# Editing a minibinder against 2-C-methyl-D-erythritol 4-phosphate cytidylyltransferase

The target is 2-C-methyl-D-erythritol 4-phosphate cytidylyltransferase from Bacteroidota.

Target sequence: MNADLPKQFHLLQGKPVLMHSIEAFAGSAMSPEIIIVLNADFHSYWKELCVQHNFFIPHQLIAGGTERFHSVKNALDCISPGESLIAVHDAVRPVITDELITRCYNEAEVKGSVIPVTESRDSLRIIRGSGTEALSRADILIVQTPQVFRGDVLKEAYQQTFSSVFTDDASVVEKAGFRISTTAGAPSNIKITYPEDLAIATLYLGMKA

Starting minibinder sequence: PSRSESERDREGRRGQARMTGRETRRQARALAWAREILEDNPDLSPEERARVLKFLEREGLLDRFLQ

Every structure and binding outcome described here is a computational prediction, not a measurement.

## Step 1: F to V at position 55

The binder's F55, in helix 2, rests against target F56. With V in its place, the target is predicted to be engaged less well than by the starting design, which remains the reference.

The variant cannot be placed on the target with confidence. Valine is probably too short to replace the contact made by an aromatic ring.

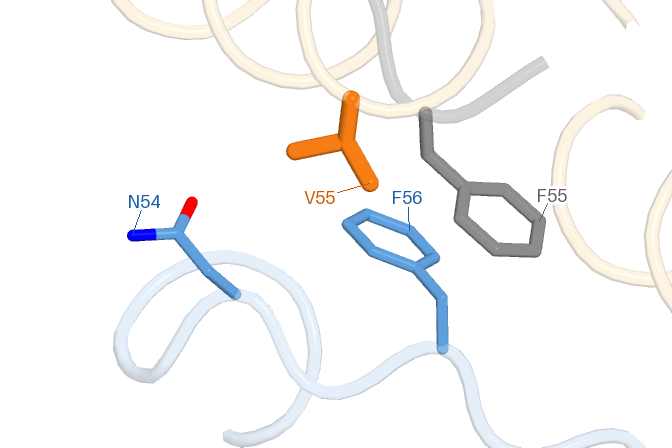
F to V at position 55 near target N54 and F56, with the old side chain in gray, the new one in orange and target residues in blue. These views use one predicted model apiece and draw its polar contacts as dashes; some don't hold up in repeat predictions, and the text doesn't count them.

## Step 2: V to P at position 52

V52, also in binder helix 2, lies against the same target F56. Carrying P here, the binder forms a stronger predicted interaction than the reference does, and the variant becomes the new reference.

P52 keeps that contact while the binder shifts. Binder W33 now reaches target F56, and binder R22 hydrogen-bonds to the backbone of target M30, although binder R51 loses its bond to the backbone of target Q52. Proline often disrupts helices, but here its rigid ring may encourage a better seating.

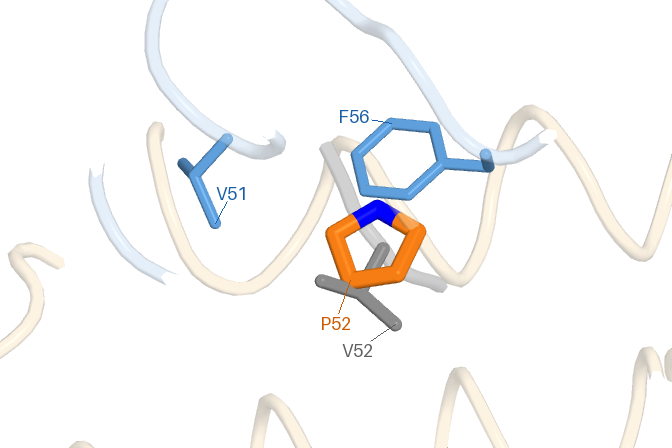
V to P at position 52, beside target V51 and F56.

## Step 3: A to E at position 28

A28, in binder helix 1, has no lasting contact with the target. The E variant has about the same predicted affinity as the reference and is not kept.

E28 makes no lasting contact either, which probably explains why its charge is tolerated. A shift brings binder R22 against target S31, without evident benefit.

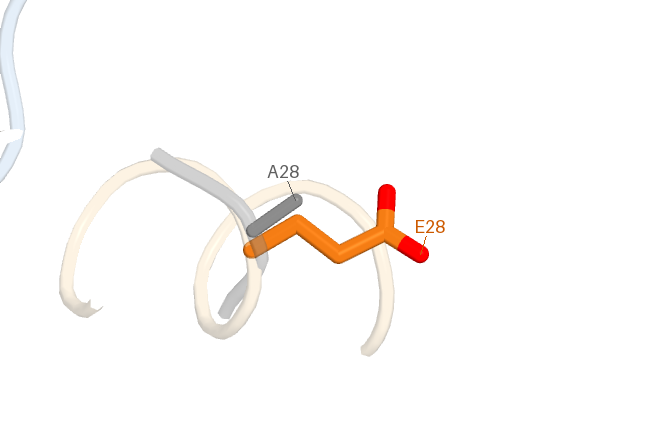
A to E at position 28, with no target residue near enough to draw.

## Step 4: S to P at position 2

S2 sits in the binder's opening loop and does not consistently touch the target. For predicted binding, the edit to P is roughly neutral, so the reference stands.

The binder moves and its R51 regains the bond to the backbone of target Q52. P2 itself stays unengaged, suggesting that stiffening this end matters little.

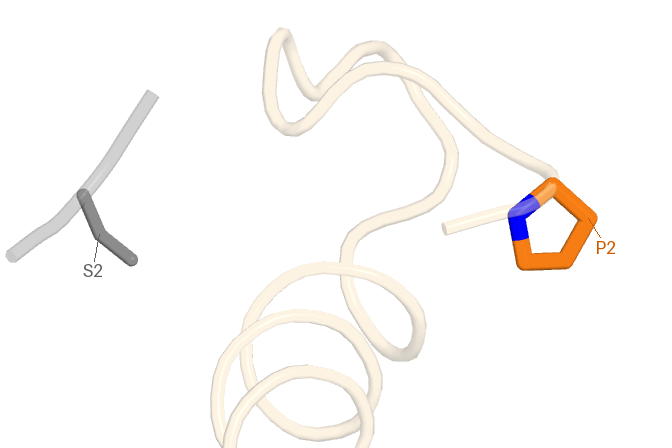
S to P at position 2, with the old binder overlaid on the new pose and no target residue close enough to show.

## Step 5: A to W at position 30

A30, in binder helix 1, sits against target P58. Once W is introduced, the design becomes a far weaker binder in the prediction, and the edit is dropped.

No reliable bound arrangement emerges. The likely cause is crowding, since a space that suits alanine's methyl group may have no room for an indole ring.

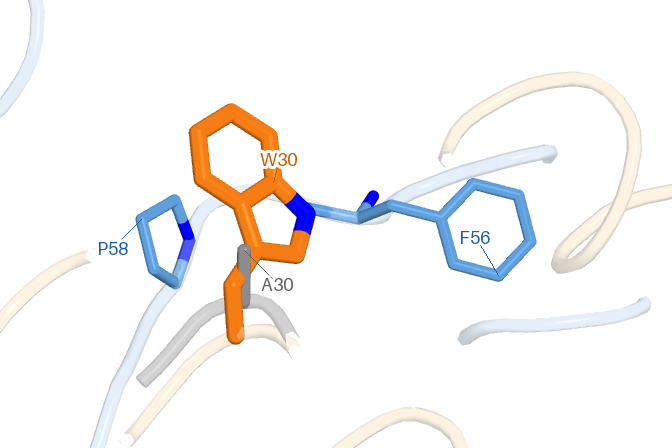
A to W at position 30, near target F56 and P58.

## Step 6: F to T at position 55

This edit replaces binder F55, the helix 2 ring touching target F56, with a small polar residue. The computed binding outlook is strongly negative, and F55 stays.

As with valine, the binder's placement is uncertain. Threonine has a similar shape but adds a hydroxyl, so the larger loss suggests that both size and nonpolar character matter here.

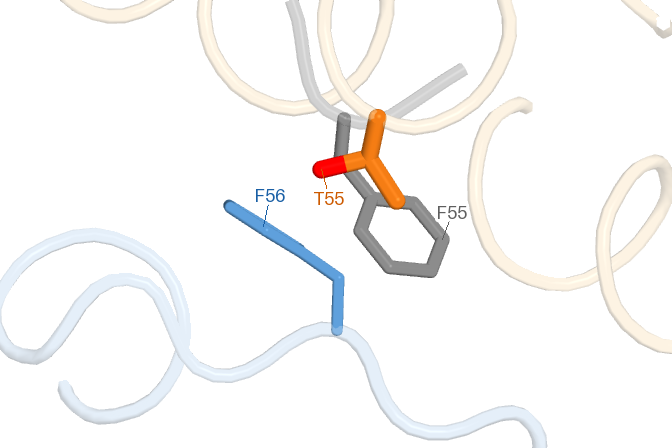
F to T at position 55, beside target F56.

## Step 7: R to E at position 29

R29, in binder helix 1, lies along target P58, H59 and Q60 and hydrogen-bonds to Q60. With E in place, modelled engagement of the target is far worse than for the reference, which is retained.

The prediction settles on no dependable complex. Glutamate is shorter, oppositely charged and normally unable to donate a side-chain hydrogen bond, and any of these differences could contribute.

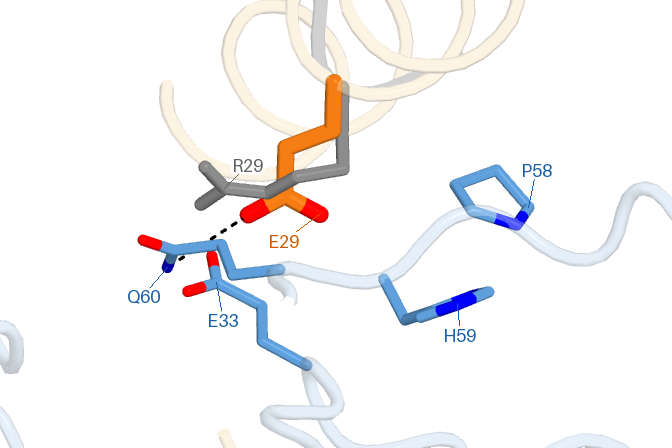
R to E at position 29, with target E33, P58, H59 and Q60.

## Step 8: E to Q at position 36

In the reference, E36 of binder helix 1 touches target K47 and forms a salt bridge with it. Carrying Q instead, the binder forms a weaker predicted interaction, so E36 stays.

Q36 still touches the lysine, but the salt bridge is gone. As the binder shifts, its R22 loses the backbone bond to target M30 and its R51 gains one to target Q52. Because Q and E are similar in size, the missing charge is the likeliest cause.

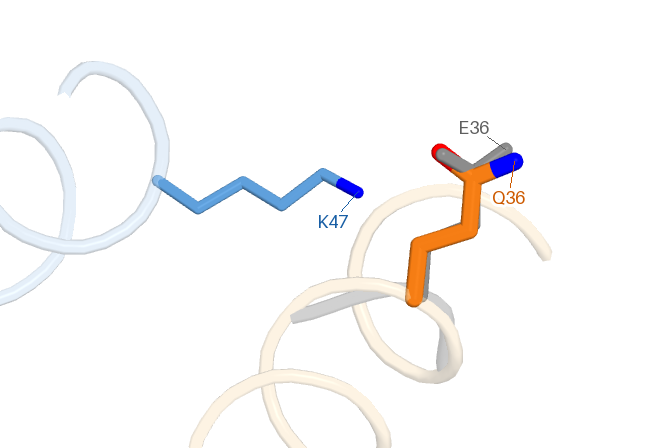
E to Q at position 36, beside target K47.

## Step 9: W to D at position 33

W33, in binder helix 1, nestles among target W46, K47, F56, H59 and L61. The D variant shows a large loss of predicted affinity and is discarded.

D33 only hydrogen-bonds to the backbone of target H59. In the shifted complex, binder R29 loses its bond to target Q60 and binder R25 its packing against target E33. New contacts from binder I37 and R51 to target V51 and Q52, respectively, do not compensate. A small charged group presumably cannot cover the broad, largely nonpolar patch that tryptophan does.

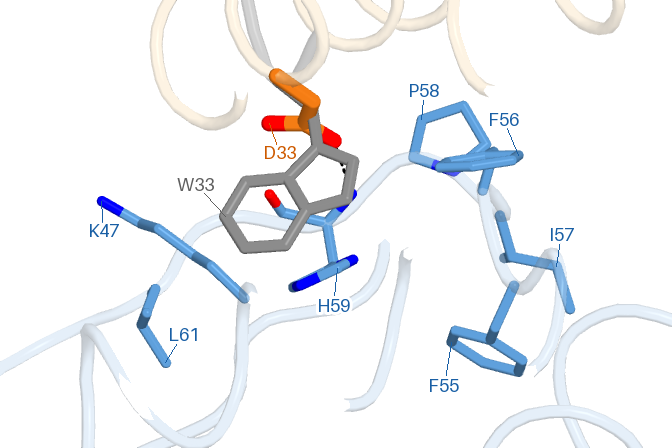
W to D at position 33, with target residues including K47, F56, H59 and L61.

## Step 10: E to K at position 36

This edit reverses the charge of binder E36, the helix 1 salt-bridge partner of target K47. For binding, it is predicted to be highly detrimental, and the reference is unchanged.

No trustworthy placement is found. Removing the charge hurts and reversing it hurts more, which fits an attraction to target K47 turning into repulsion.

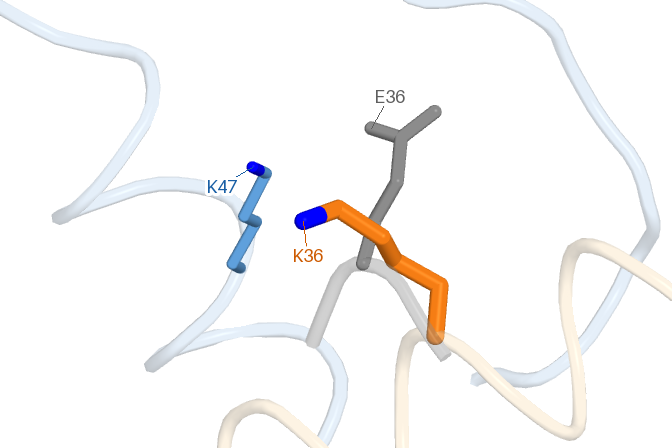
E to K at position 36, beside target K47.

## Step 11: R to A at position 22

R22, in binder helix 1, hydrogen-bonds to the backbone of target M30 and S31. Once A is introduced, the design is expected to bind about as tightly as the reference, and the edit is not carried forward.

A22 has no persistent contact, but a shift brings binder E5 against target E33 and restores the bond from binder R51 to the backbone of target Q52. Either the arginine's bonds contribute little, or these gains offset their loss.

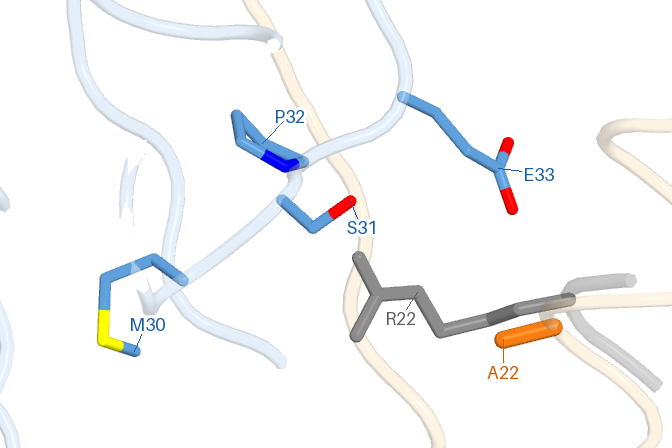
R to A at position 22, near target M30, S31, P32 and E33.

## Step 12: A to I at position 34

A34, in binder helix 1, makes no regular contact with the target. With I here, the computed binding outlook is positive, and the edit joins P52 in the new reference.

I34 reaches target F56, and its larger nonpolar side chain probably helps bury that ring. The binder also resettles: its R51 bonds to the backbone of target Q52, while its R22 loses the bond to target S31 and its R25 stops packing against target E33.

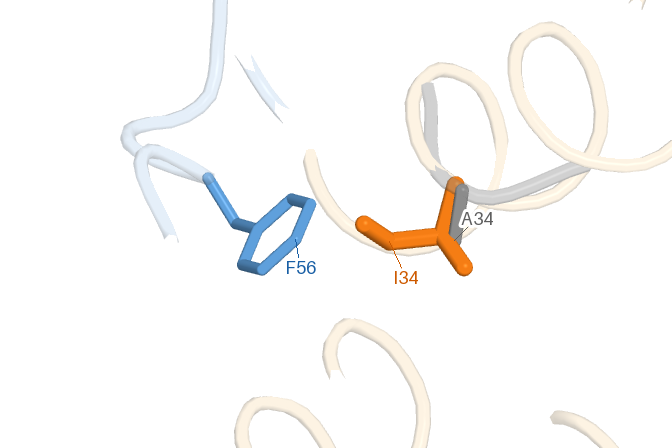
A to I at position 34, beside target F56.

## Step 13: F to Y at position 65

F65, in binder helix 3, has no stable partner on the target. With Y in place, the target is predicted to be engaged about as well as by the reference, so F65 remains.

The binder shifts, but Y65 finds no partner either. Its added hydroxyl appears to lie too far from the target to matter.

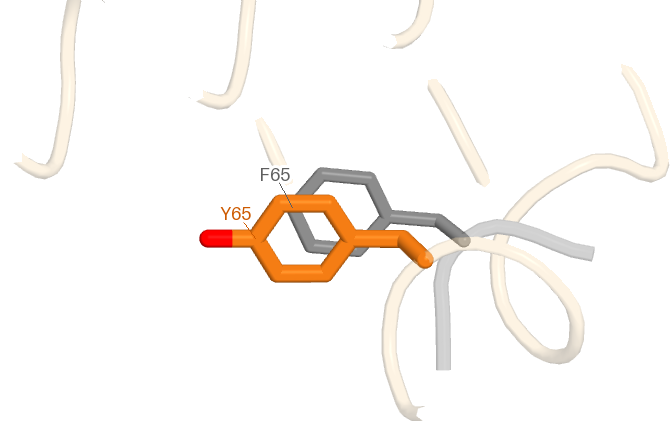
F to Y at position 65, with no target residue within drawing range.

## Step 14: N to Y at position 41

N41, in the binder loop after helix 1, only grazes target S44, K47 and E48. Carrying Y, the binder forms a far weaker predicted interaction than the reference does, and the edit is set aside.

Y41 presses against those same residues and hydrogen-bonds to the backbone of target S44, but the binder adopts a different pose. The added contacts do not explain the loss. Possibly the bulky ring fits only by displacing the rest of the interface.

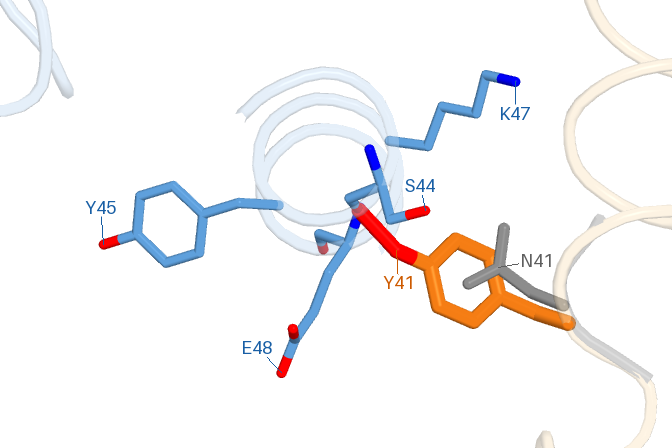
N to Y at position 41, with target S44, Y45, K47 and E48.

## Step 15: N to L at position 41

The same binder loop residue, in glancing contact with target S44, K47 and E48, now becomes leucine. The variant gains predicted affinity and becomes the reference.

L41 lies against target K47 and E48, and the binder shifts without taking a different pose. Smaller than tyrosine and less polar than asparagine, leucine plausibly covers the hydrocarbon stems of these charged residues without crowding them.

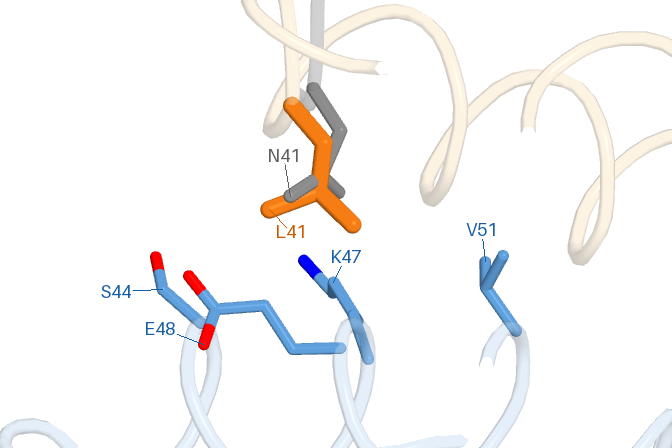
N to L at position 41, with target S44, K47, E48 and V51.

## The resulting design

The best design combines V to P at position 52, A to I at position 34 and N to L at position 41. It is predicted to bind far better than the starting design, and its interface is modelled with confidence.

Final sequence: PSRSESERDREGRRGQARMTGRETRRQARALAWIREILEDLPDLSPEERARPLKFLEREGLLDRFLQ

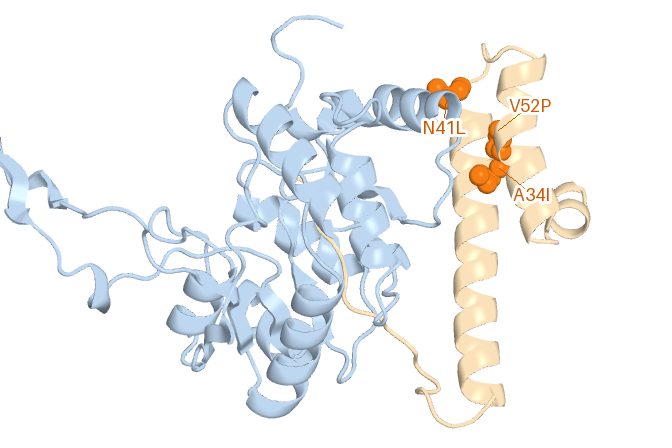
The whole final complex, with the target in pale blue, the binder in pale orange and the side chains that differ from the start as orange spheres.

## What this target wants from a binder

The predictions favor a nonpolar surround for target F56, supplied by binder I34, I37, P52 and an aromatic F55. Nearby, they favor a large aromatic at binder position 33, a small residue at 30 against target P58, and arginine at 29 reaching target Q60.

Target K47 is best met with negative charge, supplied by binder E36 and D40, and with a medium-sized nonpolar side chain at binder position 41. The model also pairs binder R25 with target E33, sets binder L44 and E48 against target V51, and bonds binder R51 to the backbone of target V51 and Q52. These binder residues, like I37 and D40, are untested by edits.

The predictions argue against shrinking binder positions 33 or 55 or making them polar, adding a bulky ring at 30 or 41, placing an acid at 29, and removing or reversing the charge at 36. The edits tried at binder positions 2, 22, 28 and 65 make little predicted difference.